The target is a bacterial ParB/Sulfiredoxin domain-containing protein.

Target sequence: MNRKLRTEKFTPCPVDDGDELYPNGIFVFNITKMAQFIADNGISCEEVLVSDFSRGSSKWKEDYVESVNITNPVIVAEIAPGRYNVIDGNHRMEKARRLGLEKLMAYRLGPELHMQFLTTEQGYLAYVDYWNSKLKAAKRL

Starting nanobody, numbered sequentially along its chain: QLQLVESGGGLVQAGGSMRLSCAASRNVRGYPVGWHRQAPGKQRELVAKIEFMVTNYADSVKGRFTISRDNTKNTVYLQMNSLKVEDTAVYYCAAYRLSSGPEYWGQGTQVTVSS

Folding the sequences together gives this model.
């Protein structure tokens, strides 16, 4: 299956007051709009392996980690081929990790869905190049 | 920037009902919102949370408390029924960042349940 991305006409995702952005260099995603899209479109969830996600370097709000409901699905986005970042649910993932659970439920978004949330055209063009460069590296694994 | 103001707390007899309101200074449709409480000498705990597709409740309040949202008024509610003395606490409204959890907090409203 060919997962190479092609550049197309792109309208940057608007940024409203209070929206949360997910920056990775010049690739800036509107993750508030991403989460809302999942809710509005009934995206199916699936199991993911907790071991596939590295611990973040963020400080944990310990009482929040203890209180989260790990049965609520997390949101993960495929930022490079086969590599996923946690967009929502980092405390749930950490609680699952601490409890030794193997799996969690997640909404899994590939680039066919999440690229629409890039906030600049320059970021979009750079992201297409980034993905395709990582696609070549991934085929050797 | 985002401000949250709780109201509706006060004194209530055990077995009674009370509704708390959390008014936001702007649209909070994109934010998860939760009610937390802190009793004297205890850590703050999540009581109820509403996020885009789900509501969640602490075991101690399931079946008695209901969180709801009115986006036309930028307001989140906590309906508390069958109140118990152990529900006595300061109740806080929080809006969440997806990446890091609760970030914006109200000042709190006192709920006191008398026997």
């Amino acid at each position: 299956m060919n997962r190479k991305l092609r550049t197309e006409k792109f309208t940057p995702c608007p940024v409203d007051d209070g929206d949360e952005l997910y920056p990775n260099g010049i690739f800036v995603f509107n993750i508030t709009k991403m989460a809302q899209f999942i809710a509005d479109n009934g995206i199916s969830c699936e199991e993911v392996l907790v071991s596939d996600f590295s611990r973040g370097s963020s400080k944990w709000k310990e009482d929040y980690v203890e209180s989260v409901n790990i049965t609520n699905p997390v949101i993960v986005a495929e930022i490079a081929p086969g590599r996923y970042n946690v967009i929502d649910g980092n405390h749930r993932m950490e609680k699952a990790r601490r409890l030794g659970l193997e799996k969690l439920m997640a909404y899994r978004l590939g680039p066919e869905l999440h690229m629409q949330f890039l906030t600049t055209e320059q970021g979009y063009l750079a992201y297409v190049d980034y993905w395709n460069s990582k696609l070549k590296a991934a085929k050797r694994l | 920037q985002l401000q949250l103001v709780e109201s509706g707390g006060g004194l209530v007899q055990a077995g009674g009902s009370m509704r708390l309101s959390c008014a936001a200074s702007r649209n909070v449709r994109g934010y998860p919102v939760g009610w937390h409480r802190q009793a004297p000498g205890k850590q703050r705990e999540l009581v109820a949370k509403i996020e885009f597709m789900v509501t969640n409740y602490a075991d101690s309040v399931k079946g008695r408390f209901t969180i709801s949202r009115d986006n036309t008024k930028n307001t989140v509610y906590l309906q508390m029924n069958s109140l118990k003395v152990e529900d006595t606490a300061v109740y806080y409204c929080a809006a969440y960042r997806l990446s890091s959890g609760p970030e914006y907090w109200g000042q709190g409203t006192q709920v006191t349940v008398s026997s």

Every structure and outcome here comes from computational prediction, and none from measurement.

The binder's Leu98, in CDR3, rests against target Ile31 and Asp88, and its backbone hydrogen-bonds to Glu20. Does p.Leu98Gln make a better binder?

Prediction: No, a worse one. The variant cannot be placed reliably on the target. A polar amide probably suits the greasy Ile31 less well than leucine does.

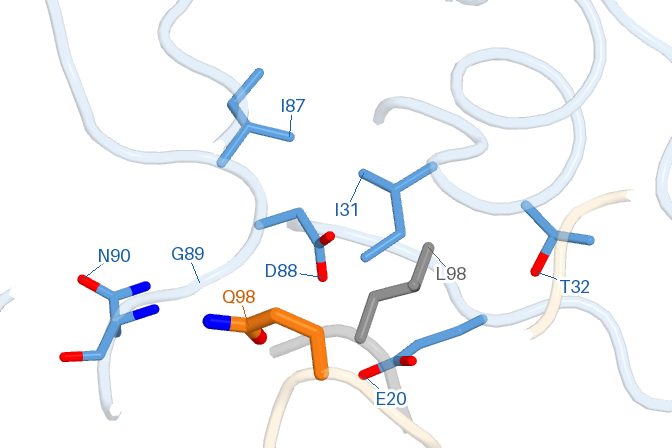
The p.Leu98Gln site, with the old side chain gray, the new one orange, and target residues including Glu20, Ile31 and Asp88 blue. Here and below, any dashes link polar atoms that lie close in one sampled model; the text goes by what most predictions agree on, which may be fewer bonds.

Tyr96, also in CDR3, leans on the target's helical Tyr64. Is p.Tyr96Trp a gain, a loss or neutral for binding?

Prediction: A loss. No dependable pose emerges, suggesting that the larger ring fits poorly beside Tyr64.

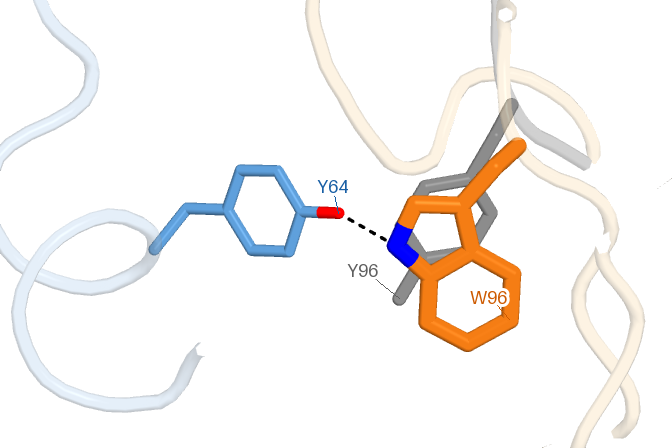
The p.Tyr96Trp swap beside target Tyr64.

In CDR2, Phe52 touches Ala35 on a target helix. What happens to binding with p.Phe52Ile?

Prediction: It probably improves greatly. Ile52 reaches both Ala35 and Gln36, and the binder's framework joins in: Gln43 touches target Asp63, Arg44 forms a salt bridge with it, and the Leu46 backbone hydrogen-bonds to target Ser67. The smaller, branched side chain may let the nanobody settle closer. This variant becomes the incumbent, the design on which the next step builds.

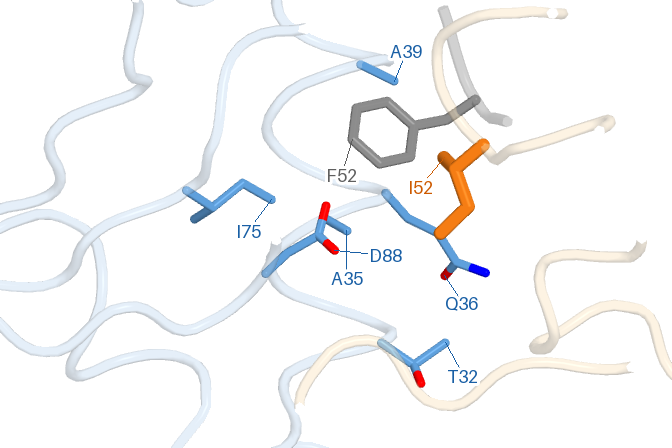
The p.Phe52Ile swap with target residues including Thr32, Ala35 and Gln36.

Back in CDR3, Tyr96 still lies against target Tyr64. Any binding penalty from p.Tyr96Leu?

Prediction: Yes, a heavy one, with no trustworthy pose. Since tryptophan also loses, the site seems to favor an aromatic ring of tyrosine's size, or perhaps its hydroxyl.

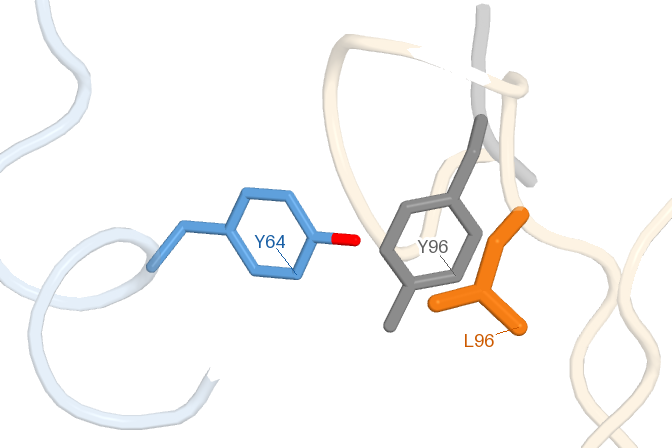
The p.Tyr96Leu swap beside target Tyr64.

Gly101 of CDR3 only grazes target Lys61 and Tyr64. Does p.Gly101Lys improve on the incumbent?

Prediction: No, it is far worse, and its placement is uncertain. The loop may need glycine's smallness or flexibility, and a positive charge near Lys61 could add repulsion.

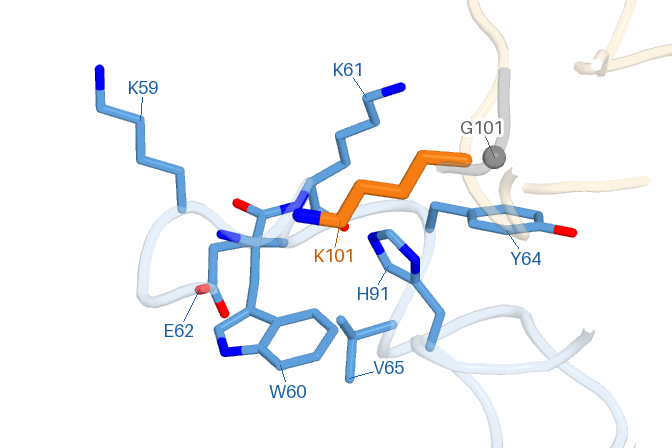
The p.Gly101Lys variant laid onto the incumbent's pose, near target Lys61 and Tyr64.

Its neighbor Pro102 nestles against target Lys61 and Tyr64, with a backbone hydrogen bond to Lys61. How would you label p.Pro102Glu: gain, loss or neutral?

Prediction: A large loss, leaving no reliable pose. Glutamate could in principle pair with Lys61, but proline's compact ring and backbone restraint probably matter more.

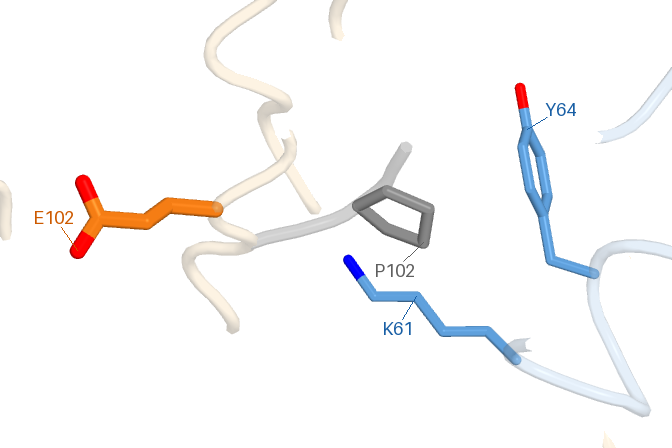
The p.Pro102Glu variant laid onto the incumbent's pose, beside target Lys61 and Tyr64.

Arg97 in CDR3 lies along target Glu20, forms a salt bridge with it, and hydrogen-bonds to the backbone of target Gly18. What becomes of binding with p.Arg97Lys?

Prediction: It probably deteriorates sharply. No convincing complex forms, although the charge is preserved. This acidic target loop may need the several hydrogen-bond donors of arginine's flat guanidinium group.

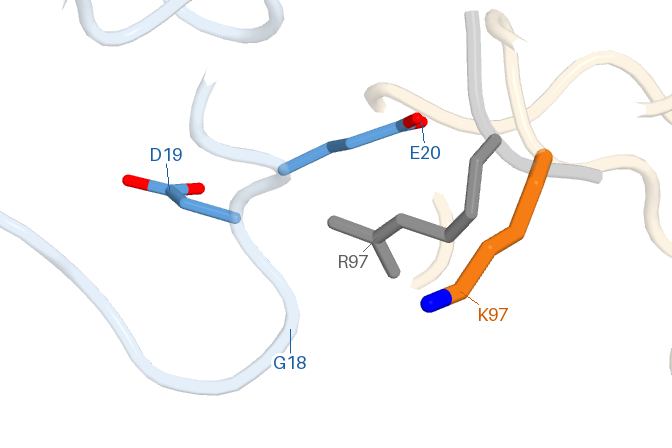
The p.Arg97Lys swap with target Gly18, Asp19 and Glu20.

Return to the binder's Pro102, seated against target Lys61 and Tyr64. Does p.Pro102Arg carry a binding penalty?

Prediction: Yes, a severe one, and the pose is again unresolved. With both charges faring badly, the likely common cause is the removal of proline.

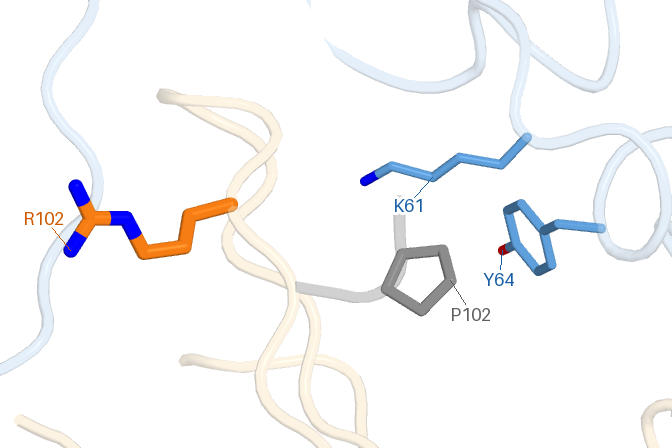
The p.Pro102Arg variant laid onto the incumbent's pose, beside target Lys61 and Tyr64.

Asn56 in CDR2 hydrogen-bonds to Asn69 and Asn72 in a target loop. Does p.Asn56Tyr make a better binder?

Prediction: No, a worse one. Tyr56 touches Asn69 but makes neither hydrogen bond. Binder Glu51 picks up a bond to Asn72, while the framework contacts with target Asp63 and Ser67 disappear. The bulky ring may nudge the framework away.

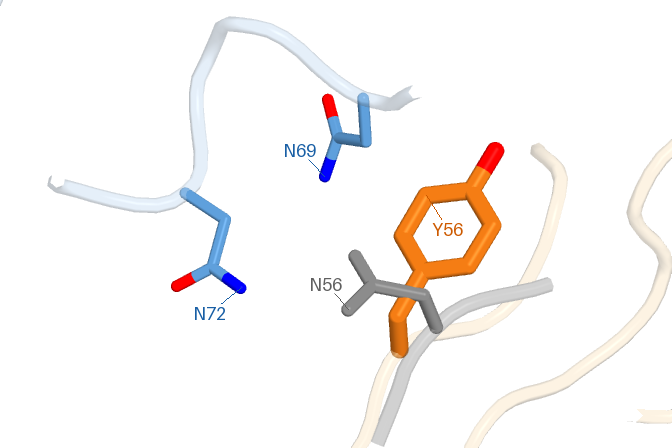
The p.Asn56Tyr swap with target Asn69 and Asn72.

Pro32 in CDR1 has no consistent contact with the target. Is p.Pro32Gly a gain, a loss or neutral?

Prediction: A large gain. Gly32 has no consistent partner either, so local contacts do not explain it. Elsewhere, binder His36 now meets target Tyr64, Ile52 reaches target Thr32, and Met53 reaches target Ala35. Binder Tyr31 eases off Gly18, and Arg97 loses its salt bridge to Glu20. A more flexible CDR1 may let neighboring parts seat better. The incumbent now carries p.Pro32Gly and p.Phe52Ile.

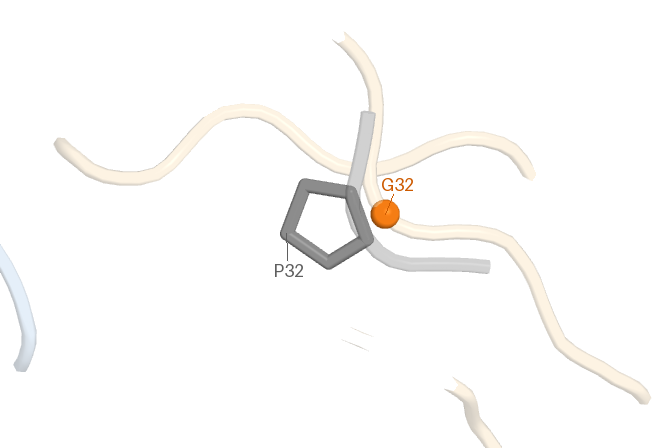
The p.Pro32Gly swap, with no target residue close enough to draw.

Ser99 in CDR3 hydrogen-bonds to target Glu20 through its side chain, and to Glu20, Asn90 and Ile87 through its backbone. What happens to binding with p.Ser99Asn?

Prediction: It probably falls steeply. Asn99 keeps the backbone bond to Glu20 and reaches Asn90 with its side chain, but the backbone pairing with the strand residue Ile87 goes. Framework residues His36, Gln43 and Leu46 also lose contacts. The site appears too tight for the larger amide.

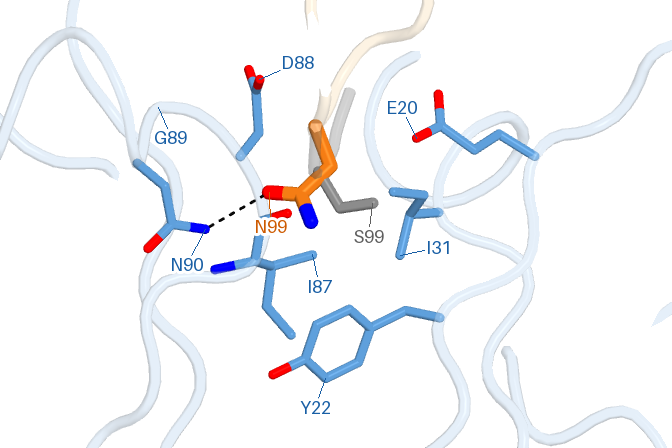
The p.Ser99Asn swap with target residues including Glu20, Ile87 and Asn90.

The binder's Leu98 now touches target Ile31, Ala35 and Asp88, keeping its backbone bond to Glu20. Any binding penalty from p.Leu98Lys?

Prediction: Yes, a large one. Lys98 gains a salt bridge to Asp88 and still touches Ile31, but leaves Ala35, and framework contacts with target Tyr64 and Asp63 are lost. Together with the glutamine result, this suggests that hydrophobic fit outweighs charge pairing here.

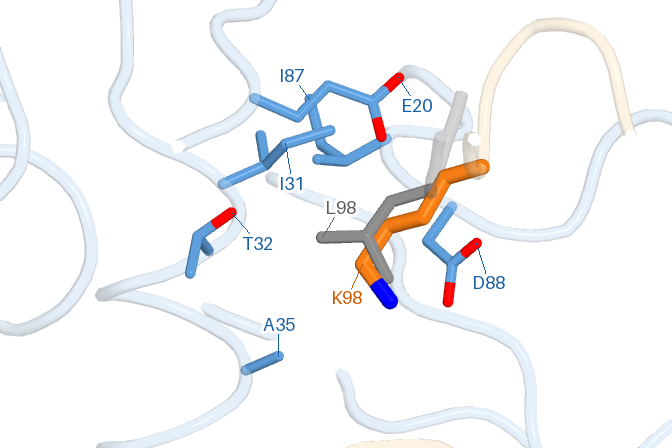
The p.Leu98Lys swap with target residues including Ile31, Ala35 and Asp88.

Arg26 in CDR1 forms a salt bridge with Asp17 in a target loop. Does p.Arg26Lys improve the binder?

Prediction: No, it is about the same, so the incumbent stays. Lys26 finds no lasting partner, and binder Leu98 slips off target Ala35. The salt bridge apparently contributes little.

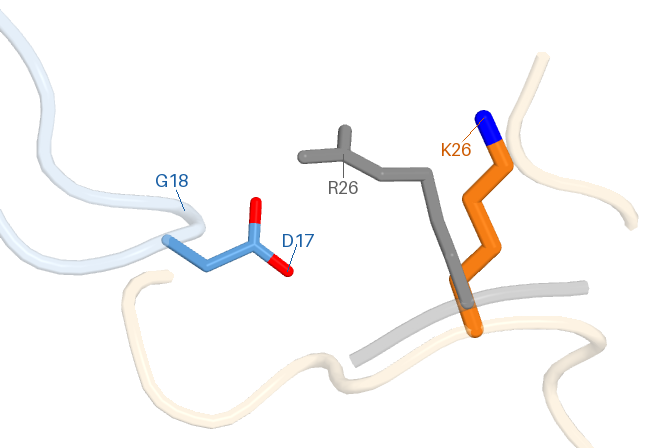
The p.Arg26Lys swap with target Asp17 and Gly18.

Tyr31, also in CDR1, now only brushes target Gly18. Would you call p.Tyr31Glu a gain, a loss or neutral?

Prediction: A loss. Glu31 skims Gly18 just as lightly, but binder Arg26, Ile52 and Leu98 lose their respective contacts with Asp17, Thr32 and Ala35. The target's Asp17, Asp19 and Glu20 may repel the added negative charge.

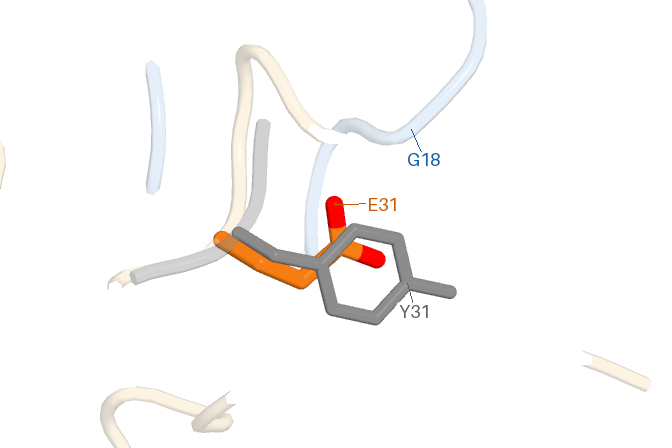
The p.Tyr31Glu swap beside target Gly18.

Met53 in CDR2 sits among the target's helical Ala35 and Ile38 and its strand residues Ile75 and Tyr107. How does binding respond to p.Met53Asp?

Prediction: It probably deteriorates badly. Asp53 makes only glancing contact with target Ala39 and Tyr107, and the pose shifts. Binder Arg29 meets target Gln36 and Ala39, Arg26 trades its salt bridge for a bond to the Asp17 backbone, and framework His36 and Gln43 lose contacts. A short, charged side chain is probably costly to bury in this hydrophobic patch.

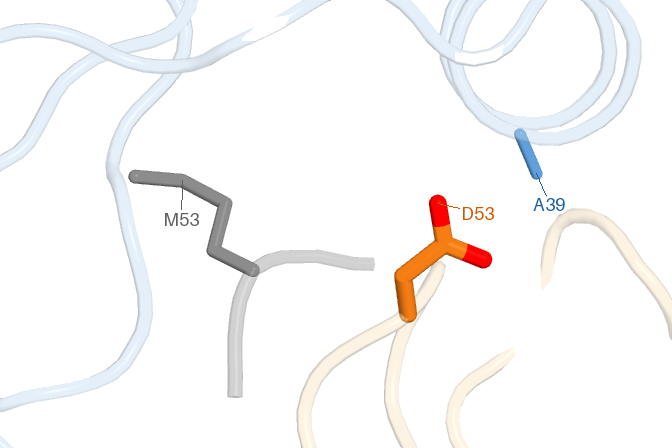
The p.Met53Asp swap near target Ala39, with the old binder laid onto the new pose.

Next door in CDR2, Val54 touches target Asn72. Is there a binding penalty from p.Val54Leu?

Prediction: Essentially none, and no bonus either. Leu54 still touches Asn72, although binder Arg26 loses its salt bridge and Leu98 its contact with target Ala35. There seems to be room for the extra carbon but no reward, and this step leaves the incumbent in place.

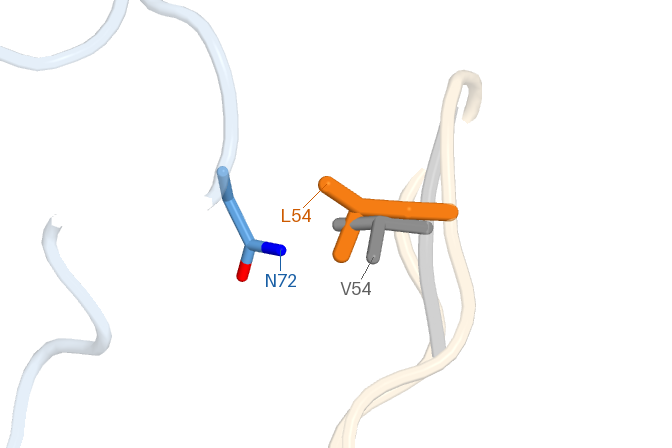
The p.Val54Leu swap beside target Asn72.

The best design of the series carries p.Pro32Gly and p.Phe52Ile. It ranks far above the start in predicted binding, and its interface is modelled with confidence.

Final sequence: QLQLVESGGGLVQAGGSMRLSCAASRNVRGYGVGWHRQAPGKQRELVAKIEIMVTNYADSVKGRFTISRDNTKNTVYLQMNSLKVEDTAVYYCAAYRLSSGPEYWGQGTQVTVSS

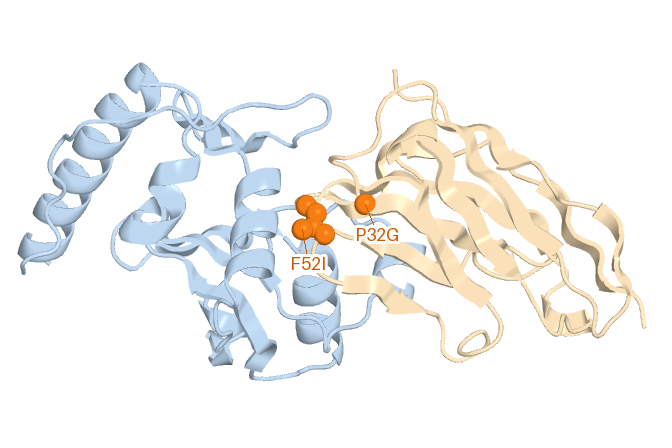
The whole final complex, with the target pale blue, the binder pale orange, and p.Pro32Gly and p.Phe52Ile marked by orange spheres.

So what does this target want from a binder? In CDR3, the predictions favor tyrosine at 96 against target Tyr64, arginine at 97 along the acidic loop, hydrophobic leucine at 98 by target Ile31, and a small hydrogen-bonding serine at 99. Gly101 and Pro102 appear to shape the loop beside target Lys61 and Tyr64.

In CDR2, they favor branched isoleucine over phenylalanine at 52, methionine in the hydrophobic patch at 53, and a small polar asparagine at 56. Glycine is preferred to proline at 32 in CDR1, and the better designs also bring the framework against target Asp63, Tyr64 and Ser67.

Binder positions 26 and 54 tolerate the conservative swaps tried. The predictions argue against acidic residues at 31 or 53, polar or charged ones at 98, added bulk at 56 or 99, and charges at 101 or 102. Even a swap as mild as arginine to lysine at 97 is expected to be costly.